Interviewer: The target is human FERM and PDZ domain-containing protein 2 (FRMPD2).

Target sequence: RDLCVVLLNGQHLEVKCDVESTVGAVFNAVTSFANLEELTYFGLAYMKSKEFFFLDSETRLCKIAPEGWREQPQKTSMNTFTLFLRIKFFVSHYGLLQHSLTRHQFYLQLRKDILEERLYCNEEILLQLGVLALQAEFGNYPKEQVESKPYFHVEDYIPASLIERMTALRVQVEVSEMHRLSSALWGEDAELKFLRVTQQLPEYGVLVHQVFSEKRRPEEEMALGICAKGVIVYEVKNNSRIAMLRFQWRETGKISTYQKKFTITSSVTGKKHTFVTDSAKTSKYLLDLCSAQHGFNAQMG

Starting nanobody: EVQLVESGGGLVQPGGSLTLSCAASGFTFSDYALAWYRQAPGKKRELVAGITSGGSTVYMDSVKGRFTISRDNAKNSVYLQMNSLRAEDTAVYYCAKEFGYDYLTEGYYFDYWGQGTLVTVSS

Predicted complex (target, then binder):
């Protein structure tokens, strides 16, 4: 059977597997192909509603595959089974990563998360990050550049929402001017500065998942941000999220689930905070993700 | 609806062996930790053994080396192999399913849904 894995560089890797294969077997094949050695930060995920859900290595592929994948040995465009190689655990400083290839993967995912608006920051930082990505790819501003001829597509460096607010022309002009005035910075050095900027963002390394208020207004959308430092509770309005509560792990007493409900109990106040998810499986996933992130935080010291 | 049905209890002589079984339904069995608890007459329920979804096990000190917890995800079942039984092992044994995670103790905690199975160790 065929499985597609999307790598962080955008490459789509076809993996041949048995219907009895596990996620772990696919992960090993993919990471070996990509020459990754620092594997503890990575996992395989599926996408649902623009959110990534990480899979346990013991999970059998037939349990998560689309309908008909098991019965049809020949690949069709309609029955494509796709997984994503993603970073699950984010180090606090890129210097803790031992291999340049690992730092490059962090750069690629953070750049993609900025462009796809999974990681938010203000307009000034968005422009700065776009210029750093240009420097990583092109180095210095092109000396032979004709001012009216763009050397890059703004959509590859700046999120669509900012392009819409500023217009594509203004973005192109501002990014080009910032690139022209920037000090020489190339390849990996530009990527490292990109990492340095992004690791200071409030939502760096935060895995965000949609939840809902337990209250009578089921349309009140919320989100949980789960990361190495703890849990963030967001209110979501008009595709914008605002942090309402933060729980460091030392402030977290218990996490429990009951059917679709996910409950955090504060160890400081004793208060319980309950959220509704779309299924018992999602509630259990969020509990397990919290435990994994807490364990990672303890290892980071 | 979660159901846990224990079986395999009975009367056994000191030094004997029993295997307890727990059939589970109403949840995705492979996703959750399971545990065995016991309650002797006049005493509080206590954790005997636990097993995570990944197969890692824990045991109370007094049963270490004598009891073995295991799970079969294909049969939605958890087992407790009890060897070298002693009079103090006499109790009602309960199967339990993970309810949540306790960050102070850094472990899962459990809830009981079964009626239990009686183990009596006497000459």
């Amino acid at each position: 059977r065929d499985l597609c894995v999307v790598l962080l560089n955008g490459q789509h890797l076809e993996v041949k597997c048995d219907v009895e294969s596990t996620v772990g077997a696919v992960f090993n094949a993919v990471t070996s192909f990509a020459n990754l050695e620092e594997l503890t930060y990575f996992g395989l995920a599926y996408m649902k509603s623009k959110e990534f859900f990480f899979l346990d290595s013991e999970t059998r592929l037939c349990k998560i595959a689309p309908e008909g994948w098991r019965e049809q040995p020949q690949k069709t465009s309609m029955n494509t089974f796709t997984l994503f190689l993603r970073i699950k655990f984010f180090v606090s400083h890129y210097g803790l990563l031992q291999h340049s290839l690992t730092r490059h993967q962090f750069y690629l995912q953070l750049r993609k998360d900025i462009l796809e608006e999974r990681l938010y920051c203000n307009e000034e930082i968005l422009l700065q990050l776009g210029v750093l990505a240009l420097q990583a790819e092109f180095g210095n501003y092109p000396k032979e550049q004709v001012e009216s001829k763009p050397y890059f597509h703004v959509e590859d460096y700046i999120p669509a929402s900012l392009i819409e607010r500023m217009t594509a022309l203004r973005v192109q002009v501002e990014v080009s001017e910032m690139h022209r005035l920037s000090s020489a910075l190339w390849g990996e050095d530009a990527e490292l500065k990109f990492l340095r900027v992004t690791q200071q963002l409030p939502e760096y390394g935060v895995l965000v998942h949609q939840v809902f208020s337990e209250k009578r207004r089921p349309e009140e959308e919320m989100a949980l941000g789960i990361c190495a430092k703890g849990v963030i509770v967001y209110e979501v309005k008009n595709n914008s999220r605002i942090a309402m509560l933060r729980f460091q792990w030392r402030e977290t007493g218990k996490i429990s689930t009951y059917q679709k409900k996910f409950t955090i109990t504060s160890s400081v106040t004793g208060k319980k905070h309950t959220f509704v998810t779309d299924s018992a499986k999602t509630s259990k996933y969020l509990l397990d993700l919290c435990s994994a992130q807490h364990g990672f935080n303890a290892q980071m010291g | 609806e979660v159901q846990l049905v224990e079986s395999g209890g009975g009367l056994v002589q000191p030094g004997g062996s029993l295997t307890l079984s727990c059939a589970a339904s109403g949840f995705t069995f492979s996703d959750y930790a399971l545990a065995w608890y016991r309650q002797a007459p006049g005493k509080k329920r206590e954790l005997v053994a636990g097993i995570t979804s990944g197969g890692s096990t824990v045991y109370m000190d007094s049963v270490k080396g004598r009891f073995t917890i295991s799970r079969d995800n294909a049969k939605n079942s958890v087992y407790l192999q009890m060897n070298s039984l002693r009079a103090e092992d006499t109790a009602v044994y309960y199967c339990a399913k993970e309810f949540g995670y306790d960050y102070l103790t850094e472990g899962y905690y459990f809830d009981y849904w079964g009626q239990g199975t009686l183990v009596t160790v006497s000459s």

Designer: All structures and binding outcomes here are computed predictions, not measurements.

Interviewer: Numbering each chain sequentially, the first binder mutant is Y103S+E106G+G107Y. Tyr103 lies against the target's Trp249, Thr252 through Ile255, and His294. Glu106 also meets that histidine, while Gly107 has no steady contact. Would these edits make the binder better?

Designer: Probably not; predicted binding is worse, so the starting design stays. The pose changes, with Ser103 hydrogen-bonding to target Thr257 and neither Gly106 nor Tyr107 making steady contact. Losing the large side chain at 103 may remove an anchor.

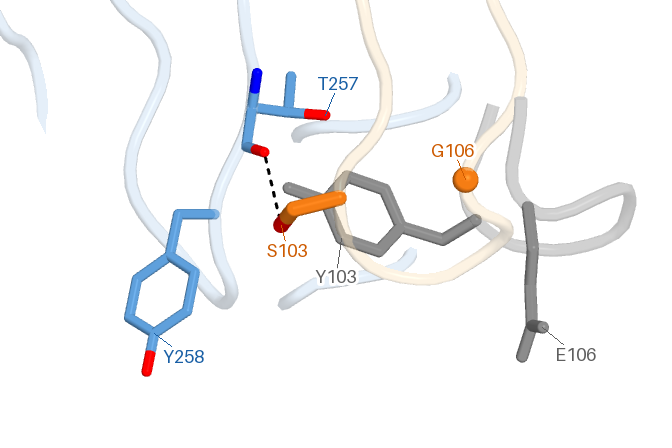
Y103S+E106G near target Thr257 and Tyr258, with the old binder overlaid on the new pose, old side chains gray, new ones orange and target residues blue. Dashes in these pictures mark polar contacts in a single prediction; the text goes by what most predictions agree on, which may be fewer bonds.

Interviewer: Y103S+E106G+G107K replaces the same residues, with lysine at 107. Is binding enhanced?

Designer: No, it is predicted to be greatly diminished. No reliable pose emerges. Both mutants strip side chains from the patch around target His294, a plausible shared weakness.

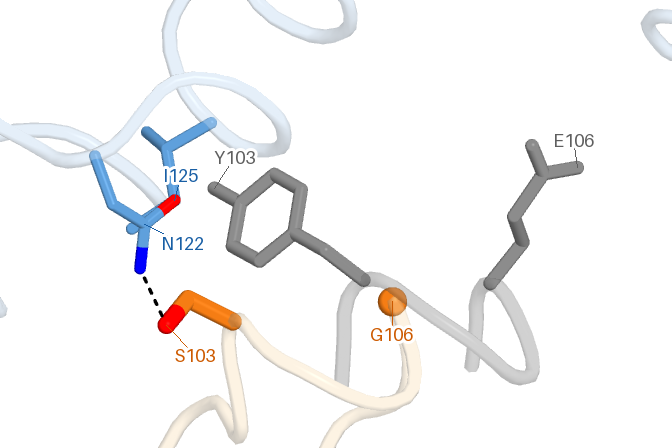
Y103S+E106G with target Asn122 and Ile125, the old binder overlaid on the new pose.

Interviewer: Binder Asp31 forms a salt bridge with target Lys281, Tyr32 rests on target Lys284, and Phe99 meets target Ser256 and Thr257. Is D31S+Y32D+F99Y something I'd regret ordering?

Designer: Probably; modelled binding gets far worse. The pose is too uncertain for contacts to explain it, though losing the aromatic ring against target Lys284 could contribute.

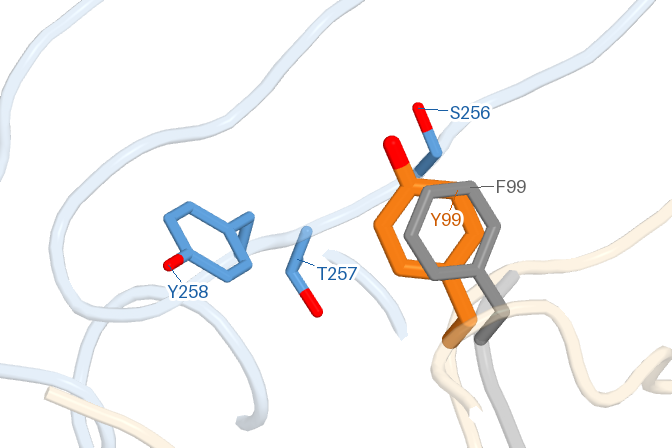
F99Y beside target Ser256, Thr257 and Tyr258.

Interviewer: D31Y+Y101I+L104T+E106H revisits Asp31 and Glu106. It also replaces Tyr101, which pairs backbones with target Ile255, and Leu104, which grazes target Gly253. Does it bind less or more avidly than the best design so far?

Designer: Far less avidly, by prediction, with no dependable pose. Removing the binder's Asp31 charge or Tyr101 ring might matter, but the edits can't be separated.

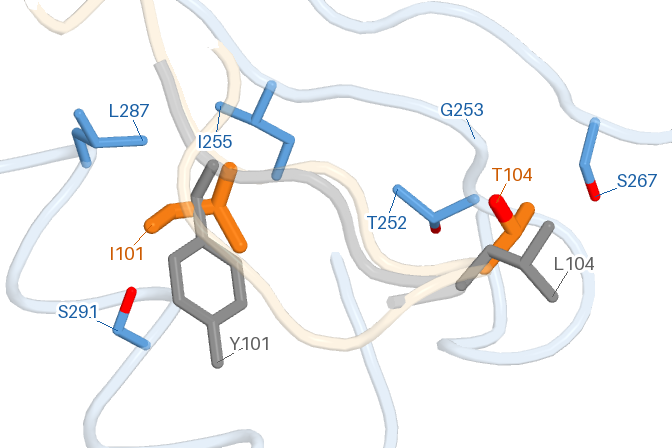
Y101I+L104T near target Gly253, Ile255, Leu287 and Ser291.

Interviewer: Y103I+L104F+E106G+G107T changes the loop lying against target Trp249, Gly253 and His294. Does this mutant still hold on as well as before?

Designer: Yes, and it is predicted to hold better, so it becomes the best design so far. Ile103 keeps the backbone hydrogen bond to target Gly253 and the packing against Trp249, Thr252 and His294. Phe104 and Gly106 only brush the target, and Thr107 has no steady contact.

Binder Tyr101 now packs against target Ser291 and His294, hydrogen-bonding to the latter. Isoleucine probably preserves a hydrophobic anchor that serine cannot, while glycine may make room for Tyr101. E106G also appears in the two Y103S mutants, so it doesn't ensure a gain.

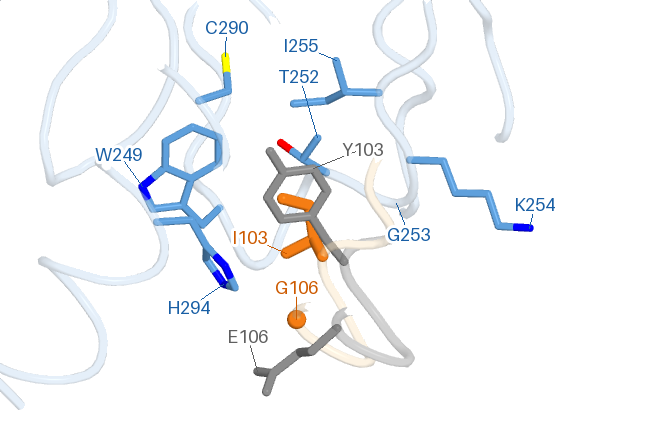
Y103I+E106G among target Trp249, Thr252, Gly253 and His294.

Interviewer: Binder Gly54 skims target Glu58, Phe99 rests on target Ser256, and Tyr112 lies against target Tyr258. What happens to binding with G54Y+F99N+Y112L?

Designer: It is predicted to go up, and these edits carry forward. Tyr54 packs against target Glu58, while Leu112 and binder Val2 both meet target Tyr258. Asn99 gives up the Ser256 contact but keeps the backbone hydrogen bond to target Thr257, which needs no aromatic ring. The added packing may explain the gain, though no edit is isolated.

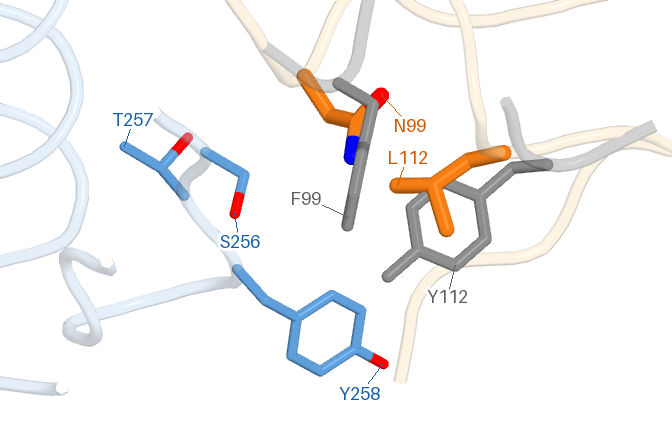
F99N+Y112L beside target Ser256, Thr257 and Tyr258.

Interviewer: Binder Gly100 lightly touches target Ile255, Ser256 and Leu287, and Leu112 sits against target Tyr258. Would G100W+L112K make the binder better?

Designer: Probably not; it looks far worse in the prediction, with no trustworthy pose. Tryptophan may not fit where the backbones run close together, and lysine may spoil the hydrophobic contact with target Tyr258.

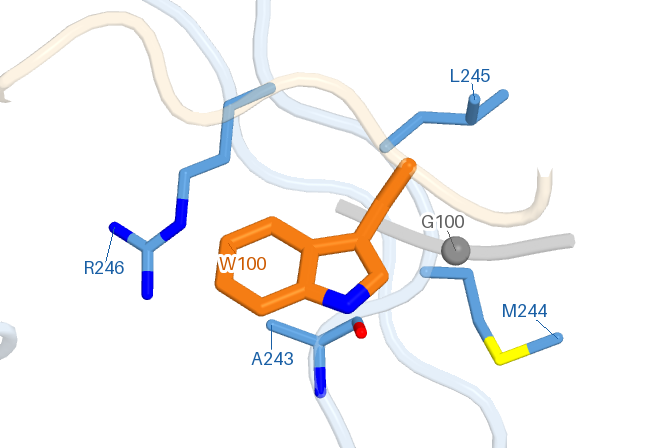
G100W with target Ala243 through Arg246, the old binder overlaid on the new pose.

Interviewer: Binder Ser53 has no steady partner on the target. Is binding enhanced by S53H?

Designer: No, predicted binding is essentially unaltered, and serine stays. His53 just reaches target Asp56, while a salt bridge that binder Asp31 makes with target Lys63 in the best design so far disappears. These changes may be minor or may cancel.

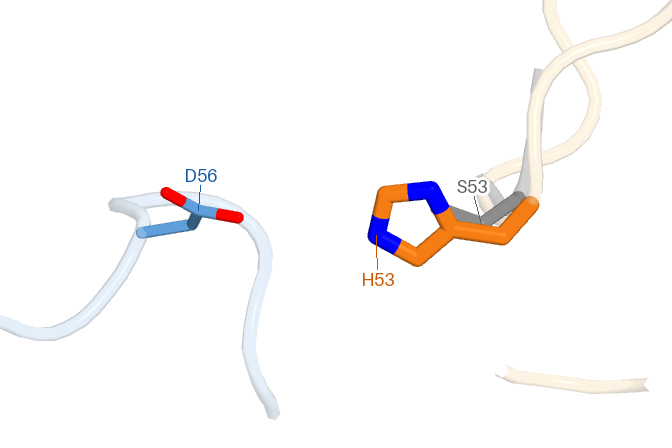
S53H beside target Asp56.

Interviewer: Binder Ala33 makes no lasting contact, and Tyr54 leans on target Glu58. Would I regret ordering A33R+Y54G?

Designer: Not really; computed binding is about unchanged, though the mutant isn't kept. Arg33 forms a salt bridge with target Asp288 but sits near the like-charged Lys284, against which binder Glu98 now packs. Gly54 only grazes target Glu58, and binder Val2 and Leu112 leave target Tyr258. Gains and losses plausibly balance.

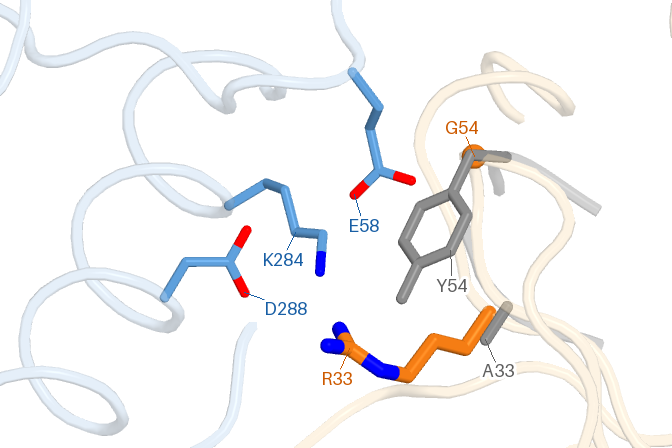
A33R+Y54G with target Glu58, Lys284 and Asp288.

Interviewer: Binder Phe104 only brushes target Gly253. Does F104E bind less or more avidly than the best design so far?

Designer: About equally avidly, as modelled, so phenylalanine stays. Glu104 makes the same faint contact, and binder Asp31 loses its bridge to target Lys63. Tolerating a charge in place of a ring suggests that this side chain contributes little.

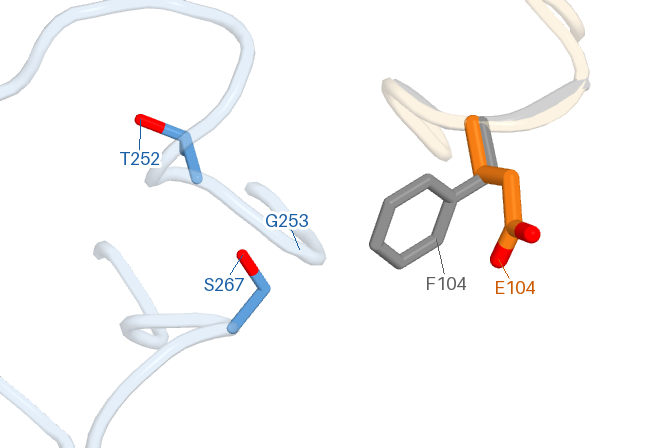
F104E near target Thr252, Gly253 and Ser267.

Interviewer: A33R+Y54S again replaces the noncontacting Ala33 and the tyrosine on target Glu58. Does it hold on as well as before?

Designer: Yes, and slightly better by prediction, making it the best design so far. Ser54 stays packed against target Glu58, while Arg33 lies near target Lys284 without a salt bridge. Serine may preserve contact that glycine gives up, but the contacts don't clearly explain this small gain.

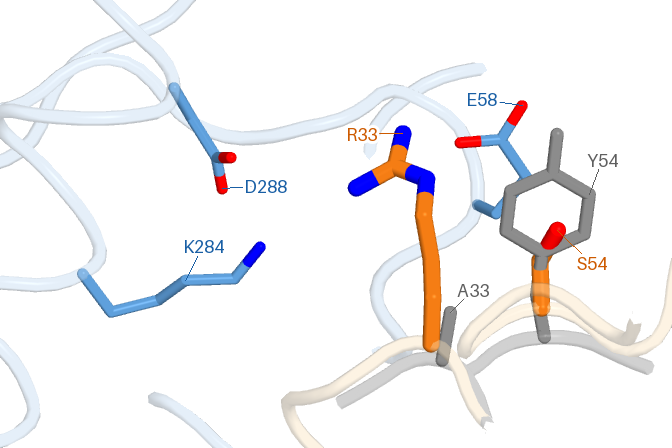
A33R+Y54S with target Glu58, Lys284 and Asp288.

Interviewer: Binder Ser54 touches target Glu58, and Ile103 occupies the patch by target Trp249. Binder Tyr108 packs against target Leu287 and Ser291 and hydrogen-bonds to Asp288 and Ser291. What happens to binding with S54K+I103N+Y108Q?

Designer: It is expected to fall sharply, and no convincing pose remains. Polar asparagine at 103 echoes the serine mutants, and glutamine cannot reproduce tyrosine's ring packing. Either could be responsible, and Lys54 can't be excluded.

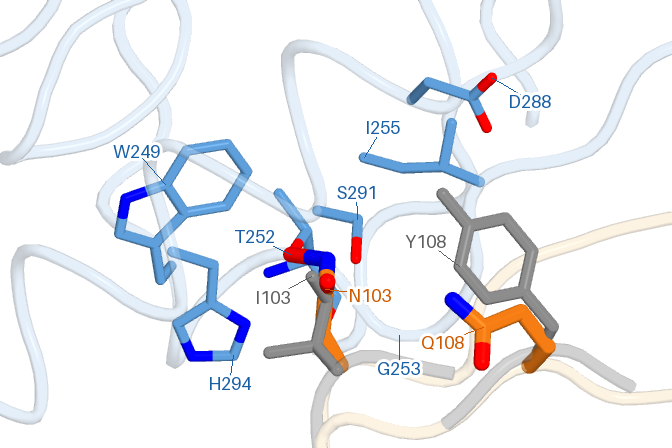
I103N+Y108Q among target Trp249, Asp288, Ser291 and His294.

Interviewer: L34A+S54G+N99T replaces the noncontacting Leu34, the serine on target Glu58, and Asn99, which pairs backbones with target Thr257. Does it still hold on as well?

Designer: Yes, about as well in the prediction; it isn't carried forward. Thr99 keeps the backbone bond, probably why that edit is tolerated. Ala34 has no steady contact, and Gly54 skims target Glu58. Binder Asp31 trades target Lys63 for packing against Lys281, while binder Val2 and Phe104 settle against target Gln259 and Gly253, respectively.

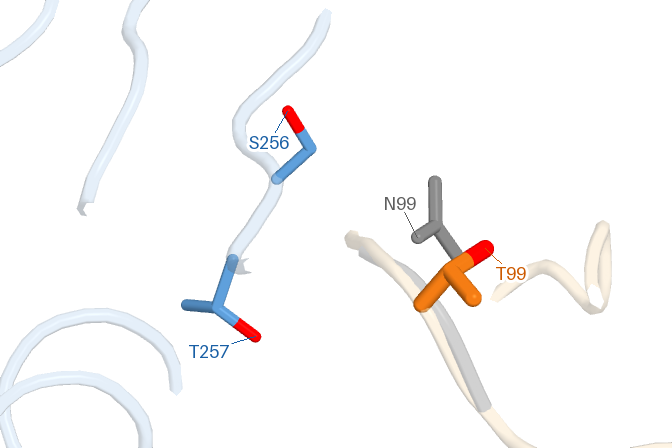
N99T beside target Ser256 and Thr257.

Interviewer: Neither Ser53 nor Thr107 of the binder steadily touches the target. Would S53H+T107K make it better?

Designer: Probably not; modelled binding looks unchanged, and neither edit is kept. His53 hydrogen-bonds to target Asp56, and binder Ser30 to target Lys63, while Lys107 finds no steady partner. Such bonds may do little more than replace bonds to water.

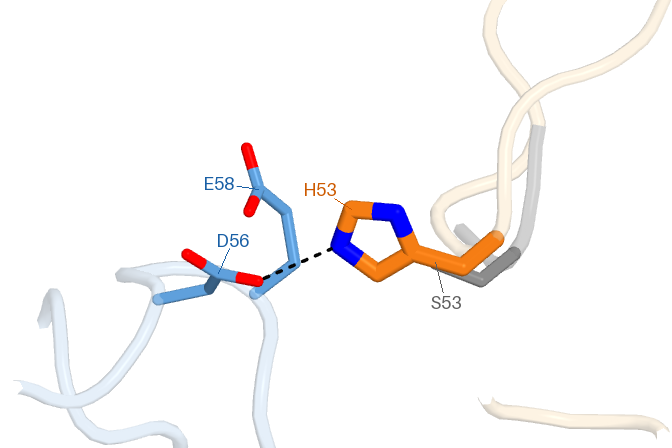
S53H near target Asp56 and Glu58.

Interviewer: Binder Ser54 rests on target Glu58, and Phe104 grazes target Gly253. Is binding enhanced by S54G+F104E?

Designer: No, it is predicted to be essentially unaltered, so the mutant isn't adopted. Both new residues touch those partners only faintly, and binder Asp31 loses its bridge to target Lys63. These contacts appear dispensable.

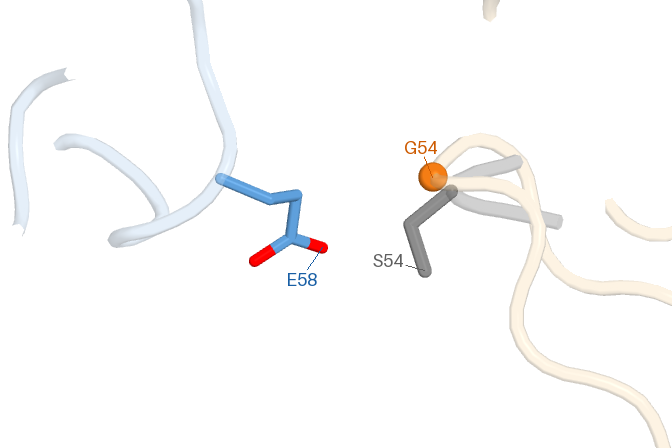
S54G beside target Glu58.

Interviewer: Which design is best overall?

Designer: The one carrying A33R+G54S+F99N+Y103I+L104F+E106G+G107T+Y112L. It is predicted to bind far better than the start, with a confidently modelled interface.

Its sequence: EVQLVESGGGLVQPGGSLTLSCAASGFTFSDYRLAWYRQAPGKKRELVAGITSSGSTVYMDSVKGRFTISRDNAKNSVYLQMNSLRAEDTAVYYCAKENGYDIFTGTYYFDLWGQGTLVTVSS

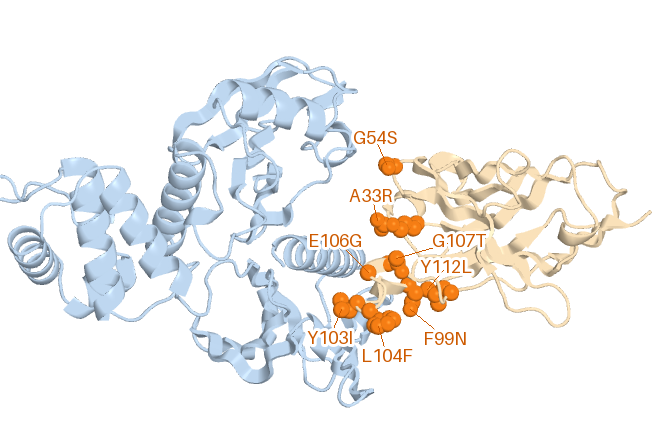
The whole final complex, with the target pale blue, the binder pale orange and side chains that differ from the start as orange spheres.

Interviewer: What does this target want from a binder?

Designer: The predictions favor a CDR3 loop whose backbone at 99, 101 and 103 pairs with target Thr257, Ile255 and Gly253. They favor a hydrophobic side chain such as isoleucine at 103, against target Trp249, and tyrosines at 101 and 108, which pack and hydrogen-bond along the target helix from Leu287 to His294. Around that core, binder Tyr32 and Glu98 meet target Lys284, and binder Asp102 and Tyr109 meet target Lys254.

Binder positions 53, 54, 104 and 107 appear more permissive, and 99 accepts asparagine or threonine. The predictions argue against small polar residues at 103, bulk at 100, charge at 112, and losing the rings at 32, 101 or 108, although each of those warnings comes from mutants with several edits.